Designing a nanobody against a HEAT repeat protein

The site on this target, a PBS lyase HEAT domain repeat protein from Methanomicrobiales, poses a mixed chemical problem. Its helices display acidic side chains alongside leucines, alanines, threonines and a tryptophan. A binder has to cover nonpolar surface while leaving the nearby charged and polar groups with either water or a suitable partner.

The target sequence is: MATLDDIDTLRDDRDIDGLIRALDDTDEHVRAQAALSLGTIADPKAREPLDRMRNEDPSPSAREAAGTAYKWLVGRLQEVEVSRRPGTPPNR

The starting nanobody is: EVQLVESGGGLVKPGGSLRLSCAASGFFFSIYAMAWFRQAPGKEREFVSAINRRGNTKYVDSVKGRFTISRDNAKNSLYLQMNSLRAEDTAVYYCAATFDISGDESNVLYWGQGTLVTVSS

Folding the sequences together gives this model.
């Protein structure tokens, strides 16, 4: 069971795999913090885990955090795709 | 449902003080960064101050030394103590939940409805 400070460390270190693992923590506050941290980094690796969490997490507030992080991440990924290959946005 | 509800605005003379409050519900208040923005009539909304989960703060230069942001995670509440108020501080003040304390409006996740502060002789 991670702490919120552990999540801050993972975020500062940009440890995407560690943050994704934290989406399965038993503490709903830890899961929500990990989701927000992944949204801040906006690495494509987090798209599927956040999409799953925003639909399936047992906590309404954790689903809210995952949904917000997911929308942020998708928006940033679409912005990058337009810059590299305009005309074809990413799709799920 | 996420709600941010501001209060404490009003009319005050230059040099006076006001304390704004923002009551939050519908999300885990304690894990978000929180911020105040303001919008004067006819102007674009601008960053005022932010505070992160750990208590680190940021202020726009024009309010440093006069405004103090704080949070009470037990009460799901954000505050802005405004001292030495000036006419230029007249604006609608908005509570916001954000990703970080950068002051970039594009990082705002939730907005309040706003509370009016008028500084006038």
């Amino acid at each position: 069971m991670a702490t919120l400070d552990d999540i801050d460390t993972l975020r500062d270190d940009r440890d995407i795999d560690g943050l994704i693992r934290a989406l399965d923590d038993t503490d709903e506050h830890v899961r929500a913090q990990a989701a927000l941290s992944l949204g801040t980094i906006a690495d494509p690796k987090a798209r599927e885990p956040l999409d799953r969490m925003r639909n399936e997490d047992p906590s309404p507030s954790a689903r809210e955090a995952a949904g917000t992080a997911y929308k942020w991440l998708v928006g940033r990924l679409q912005e990058v795709e337009v810059s590299r290959r305009p005309g074809t946005p990413p799709n799920r | 449902e996420v709600q941010l509800v501001e209060s404490g605005g009003g009319l005050v003379k230059p040099g006076g003080s006001l304390r704004l409050s923002c009551a939050a519900s519908g999300f885990f208040f304690s894990i978000y960064a929180m911020a105040w923005f303001r919008q004067a009539p006819g102007k674009e909304r601008e960053f005022v101050s932010a505070i992160n989960r750990r208590g680190n703060t940021k202020y726009v230069d024009s309010v440093k030394g006069r405004f103090t942001i704080s949070r009470d995670n037990a009460k799901n509440s954000l505050y802005l103590q405004m001292n030495s108020l000036r006419a230029e501080d007249t604006a609608v003040y908005y509570c916001a939940a954000t990703f970080d304390i950068s002051g970039d409006e594009s990082n705002v996740l939730y907005w309040g409805q706003g509370t009016l502060v008028t500084v006038s002789s």

Residues are numbered sequentially along each chain, not by an antibody scheme. All structures and outcomes here are computed predictions, and none has been confirmed by experiment. Each variant adds one mutation to the baseline, the best design up to that point, and is compared with it.

1. N107Y, in the binder's CDR3, is predicted to be neutral. The asparagine rests against target W72, and the larger tyrosine also reaches target T40. Other contacts rearrange, with binder I31 leaving target A32 and Q33, so gains and losses may cancel. The starting design remains the baseline.

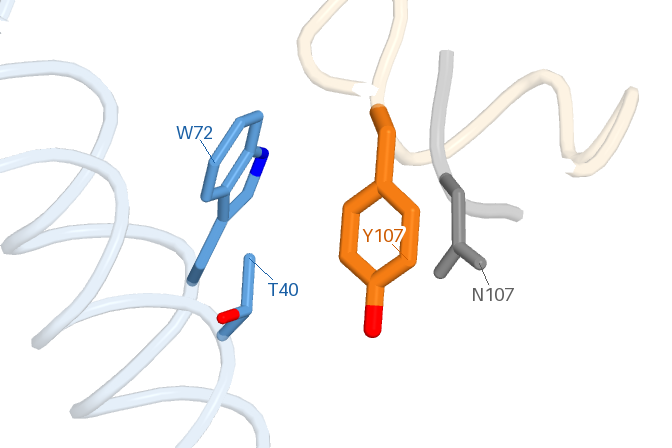
N107Y beside target T40 and W72, with the old side chain in gray, the new one in orange and target residues in blue. These views use one predicted model apiece and draw its polar contacts as dashes; the discussion ignores those that don't recur across predictions.

2. F28H, in CDR1, brings a large predicted loss and is dropped. The phenylalanine lies against target E28, H29, A32 and S61, whereas the histidine variant cannot be placed reliably. A smaller, more polar ring may cover this patch poorly.

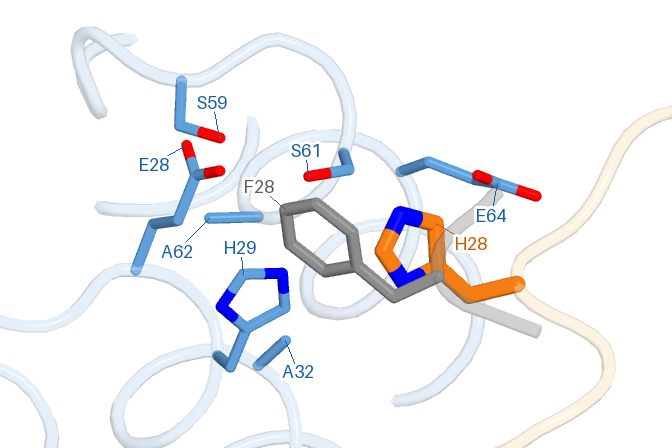
F28H with nearby target residues, including E28, H29, A32 and S61.

3. R54Y, in CDR2, is expected to hurt, so arginine stays. It forms a salt bridge with target D8, which a bulky, uncharged tyrosine cannot reproduce. That is a plausible cause, though the variant's binding geometry is uncertain.

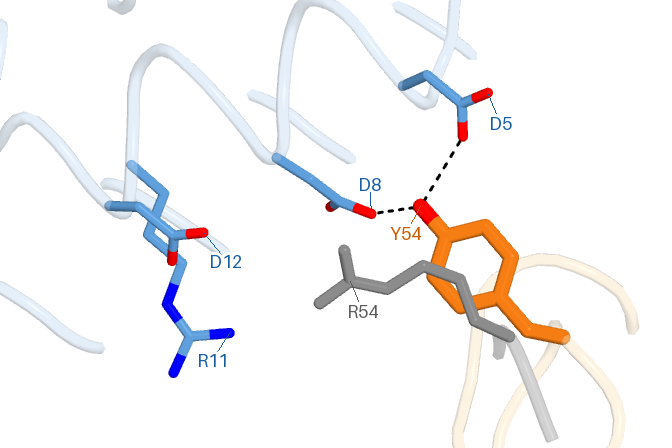
R54Y near target D5, D8, R11 and D12.

4. L109V, in CDR3, is predicted to be harmless but offers no advantage, and leucine is retained. Either side chain touches target T68, suggesting some latitude in aliphatic size. Binder F99 picks up target T40 and T68 without evident benefit.

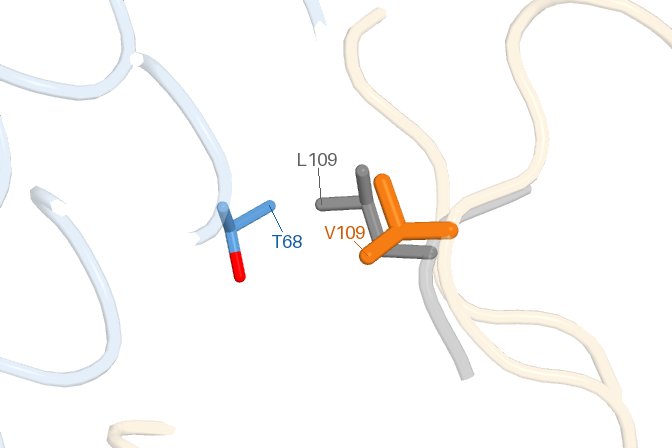
L109V next to target T68.

5. With F28P, predicted affinity decreases, and the baseline stands. Proline removes the ring that covers target H29, A32 and their neighbours, and it also constrains the backbone. No dependable complex emerges, but together with F28H this suggests a preference for a large nonpolar side chain.

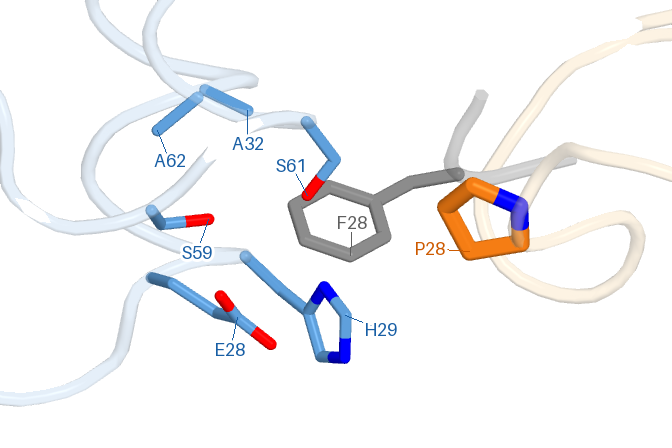
F28P among target residues including E28, H29, A32 and S61.

6. I31M, in CDR1, is predicted to be harmful and is set aside. Isoleucine fits against target A32, Q33 and L36. Methionine is also hydrophobic but longer and more flexible, so shape may matter here, although its own contacts cannot be assigned with confidence.

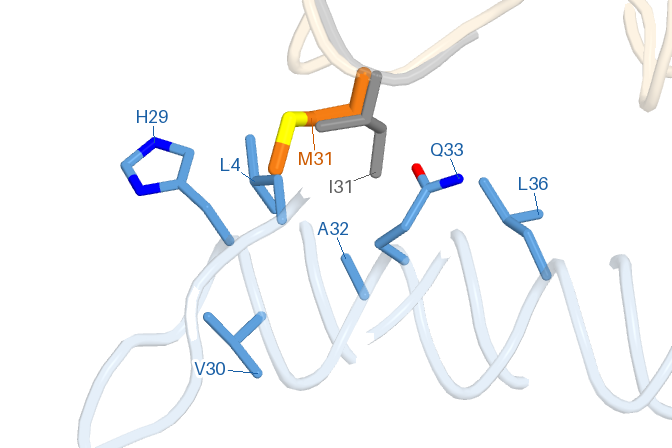
I31M with surrounding target residues, including A32, Q33 and L36.

7. R53T, in CDR2, gives a predicted gain and becomes the baseline. Arginine touches target L4 and forms salt bridges with D5 and D8, while threonine only grazes target Q33. The nanobody shifts, however: its F28 leaves target E28 and H29 for P60 and E64, adding a backbone hydrogen bond to E64. The shorter side chain may allow a placement worth more than the salt bridges.

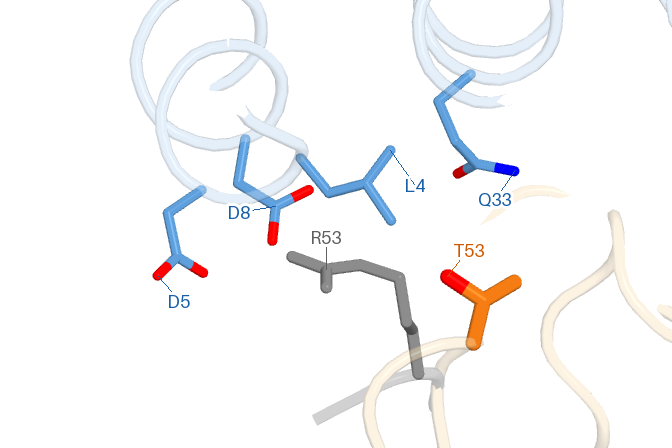
R53T near target L4, D5, D8 and Q33.

8. N107Y, now made on the R53T baseline, is predicted to be beneficial and is carried forward. In the shifted complex, the asparagine hydrogen-bonds to target R76. Tyrosine trades this for packing against target T40 and W72, while binder I31 gains target E64 and binder S106 loses its backbone bond to R76. The same mutation is neutral in variant 1, so its value appears to depend on how the nanobody sits.

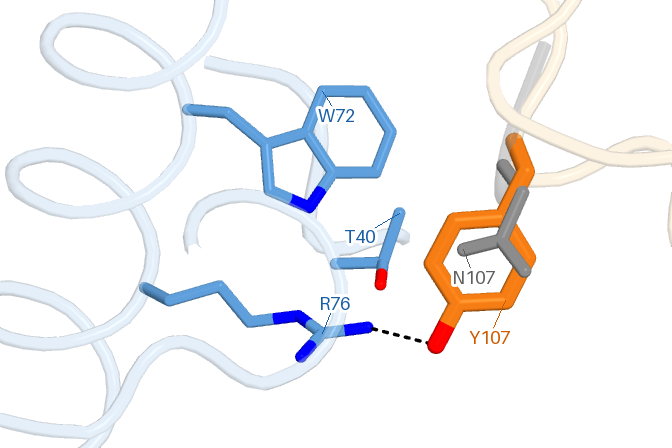
N107Y with target T40, W72 and R76.

9. Y32N, in CDR1, is predicted to be strongly deleterious and is not kept. In this baseline the tyrosine lies against target L36 and E64 and hydrogen-bonds to E64 and T68. Asparagine is polar but probably too short to do the same work, and the variant has no well-defined placement.

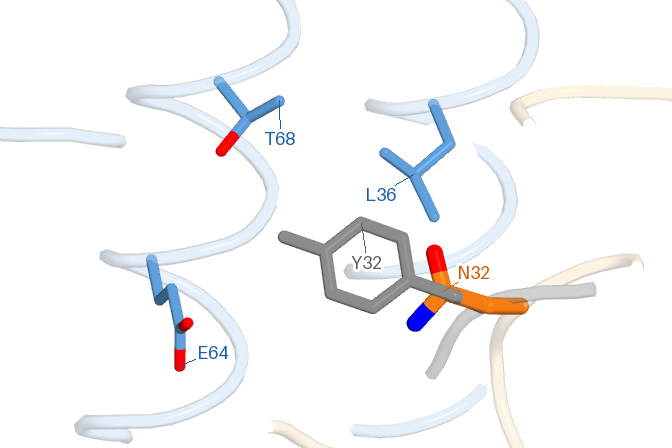
Y32N beside target L36, E64 and T68.

10. With R54H, predicted affinity increases greatly, and histidine joins the baseline. Arginine here touches target L4 and D5 and forms salt bridges with D5 and D8. Histidine keeps L4 and hydrogen-bonds to D8, while binder N56 gains hydrogen bonds to D5 and D8. A compact donor may let the loop settle against these aspartates in a way that the longer arginine, or the tyrosine tried earlier, does not.

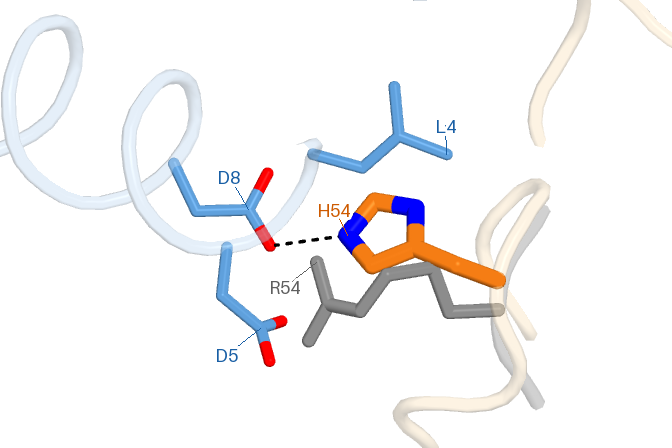
R54H next to target L4, D5 and D8.

11. Y32L is expected to hurt badly, and tyrosine stays. Leucine could in principle cover target L36, but its side chain cannot replace the hydrogen bonds to target E64 and T68. The modelled complex is too uncertain to show what it does instead.

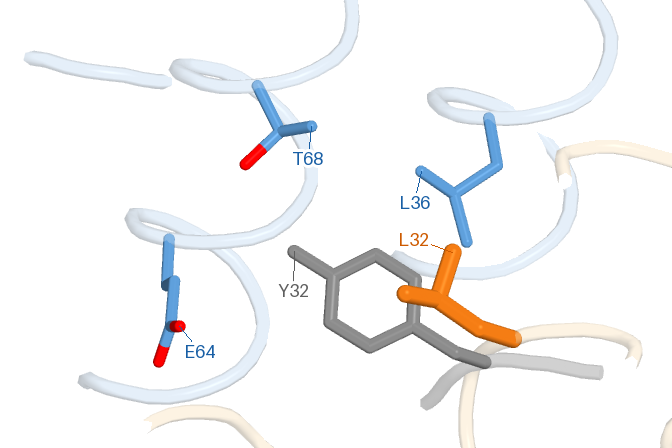
Y32L with target L36, E64 and T68.

12. S106N, in CDR3, leaves predicted affinity about the same and is not adopted. Serine and asparagine each merely brush target W72, as might be expected of small polar residues at the rim of an interface.

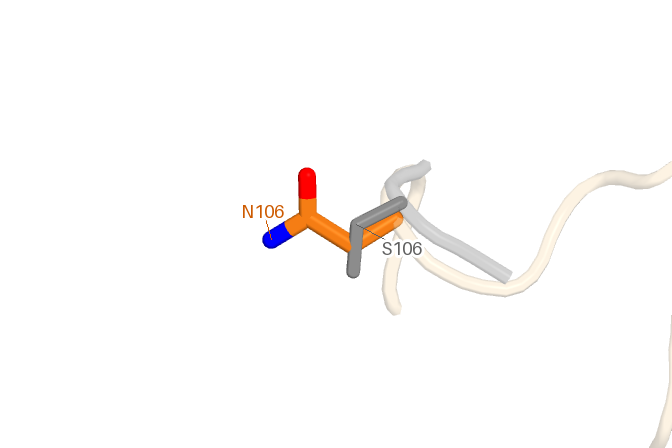
S106N, with no target residue near enough to be drawn.

13. H54E produces a large predicted loss, so histidine remains. The mutation replaces a hydrogen-bond partner of target D8 with a carboxylate. Repulsion from target D5 and D8 is a reasonable inference, though no reliable structure supports it.

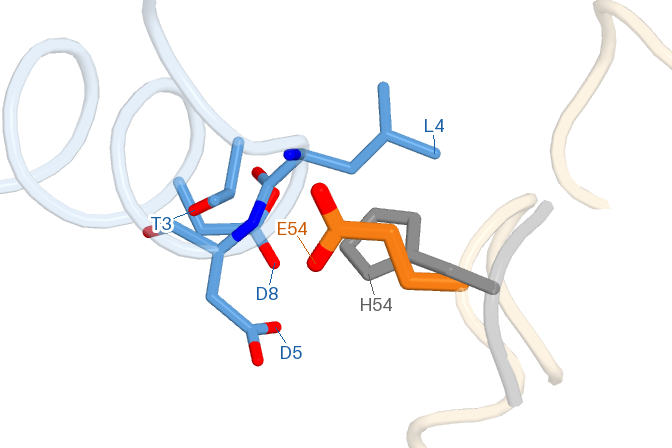
H54E laid onto the baseline's pose, near target T3, L4, D5 and D8.

14. H54V is predicted to be very harmful and is discarded. Valine still touches target L4, but the hydrogen bond to D8 disappears, as do those from binder N56 to target D5 and D8. Small size and nonpolar contact therefore seem insufficient without histidine's polar ring.

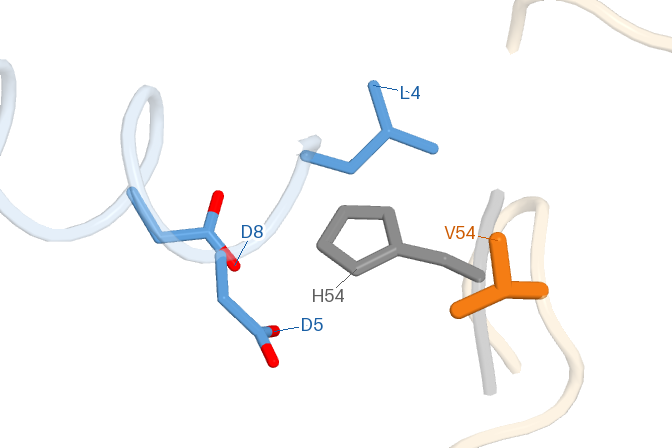
H54V beside target L4, D5 and D8.

15. With Y32F, predicted affinity decreases sharply, and the baseline is unchanged. Phenylalanine still lies against target L36 and T68, but loses the contact with E64 and the hydrogen bonds to E64 and T68. Because only the hydroxyl is removed, this is the clearest evidence that it matters. The asparagine and leucine variants fit the same reading: the ring probably holds a polar group at just the needed distance.

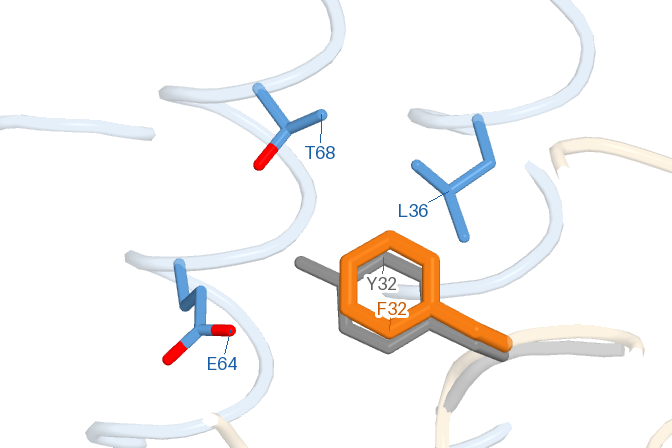
Y32F near target L36, E64 and T68.

16. S106V brings a large predicted loss and is not kept. Serine only skims target W72, and valine makes no consistent target contact. Elsewhere, binder D100 and S102 engage target R11, while binder N56 loses its hydrogen bond to target D5. The local contacts do not explain so large an effect. A branched, nonpolar residue may alter the loop in a way that asparagine does not.

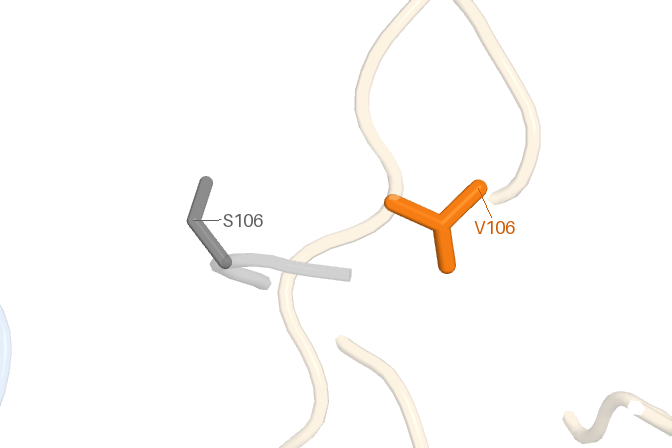
S106V, with the old binder laid onto the new pose and no target residue near enough to be drawn.

The best design overall is variant 10, which carries R53T, R54H and N107Y. It shows a large predicted gain over the starting nanobody, and its interface is modelled with confidence.

Its sequence is: EVQLVESGGGLVKPGGSLRLSCAASGFFFSIYAMAWFRQAPGKEREFVSAINTHGNTKYVDSVKGRFTISRDNAKNSLYLQMNSLRAEDTAVYYCAATFDISGDESYVLYWGQGTLVTVSS

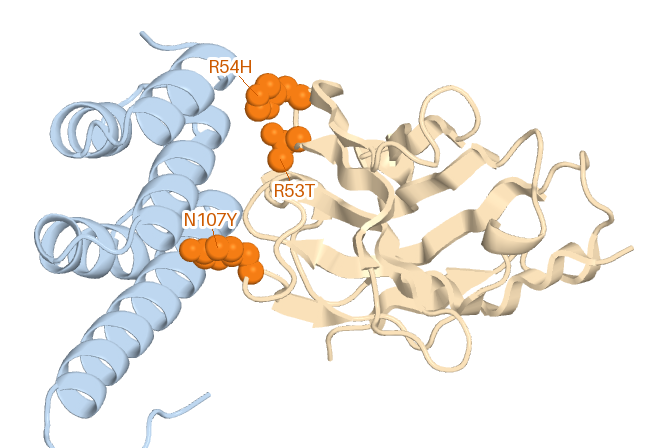
The whole final complex, with the target in pale blue, the binder in pale orange and side chains that differ from the start as orange spheres.

The predictions favor a binder that combines nonpolar packing with well-placed hydrogen bonds to the target's acids. In CDR1, they favor phenylalanine at 28 against target P60, S61 and E64, and isoleucine at 31 against target A32 and A65. Position 32 calls for tyrosine, whose ring covers target L36 and whose hydroxyl appears to engage E64 and T68.

In CDR2, they favor threonine over arginine at 53 and histidine at 54, where binder N52, H54 and N56 together meet the target's D5 and D8 patch through hydrogen bonds. In CDR3, aromatic residues at 99 and 107 lie against target W72, although F99 is never mutated. Either leucine or valine at 109 covers target T68 in the starting design.

The changes to avoid, by these predictions, are removing the hydroxyl at 32, putting histidine or proline at 28, methionine at 31 or valine at 106, and placing an acidic, purely aliphatic or bulky residue at 54. Salt bridges need not be preserved for their own sake: even beside this acidic patch, the favored design has shorter polar side chains in place of the arginines.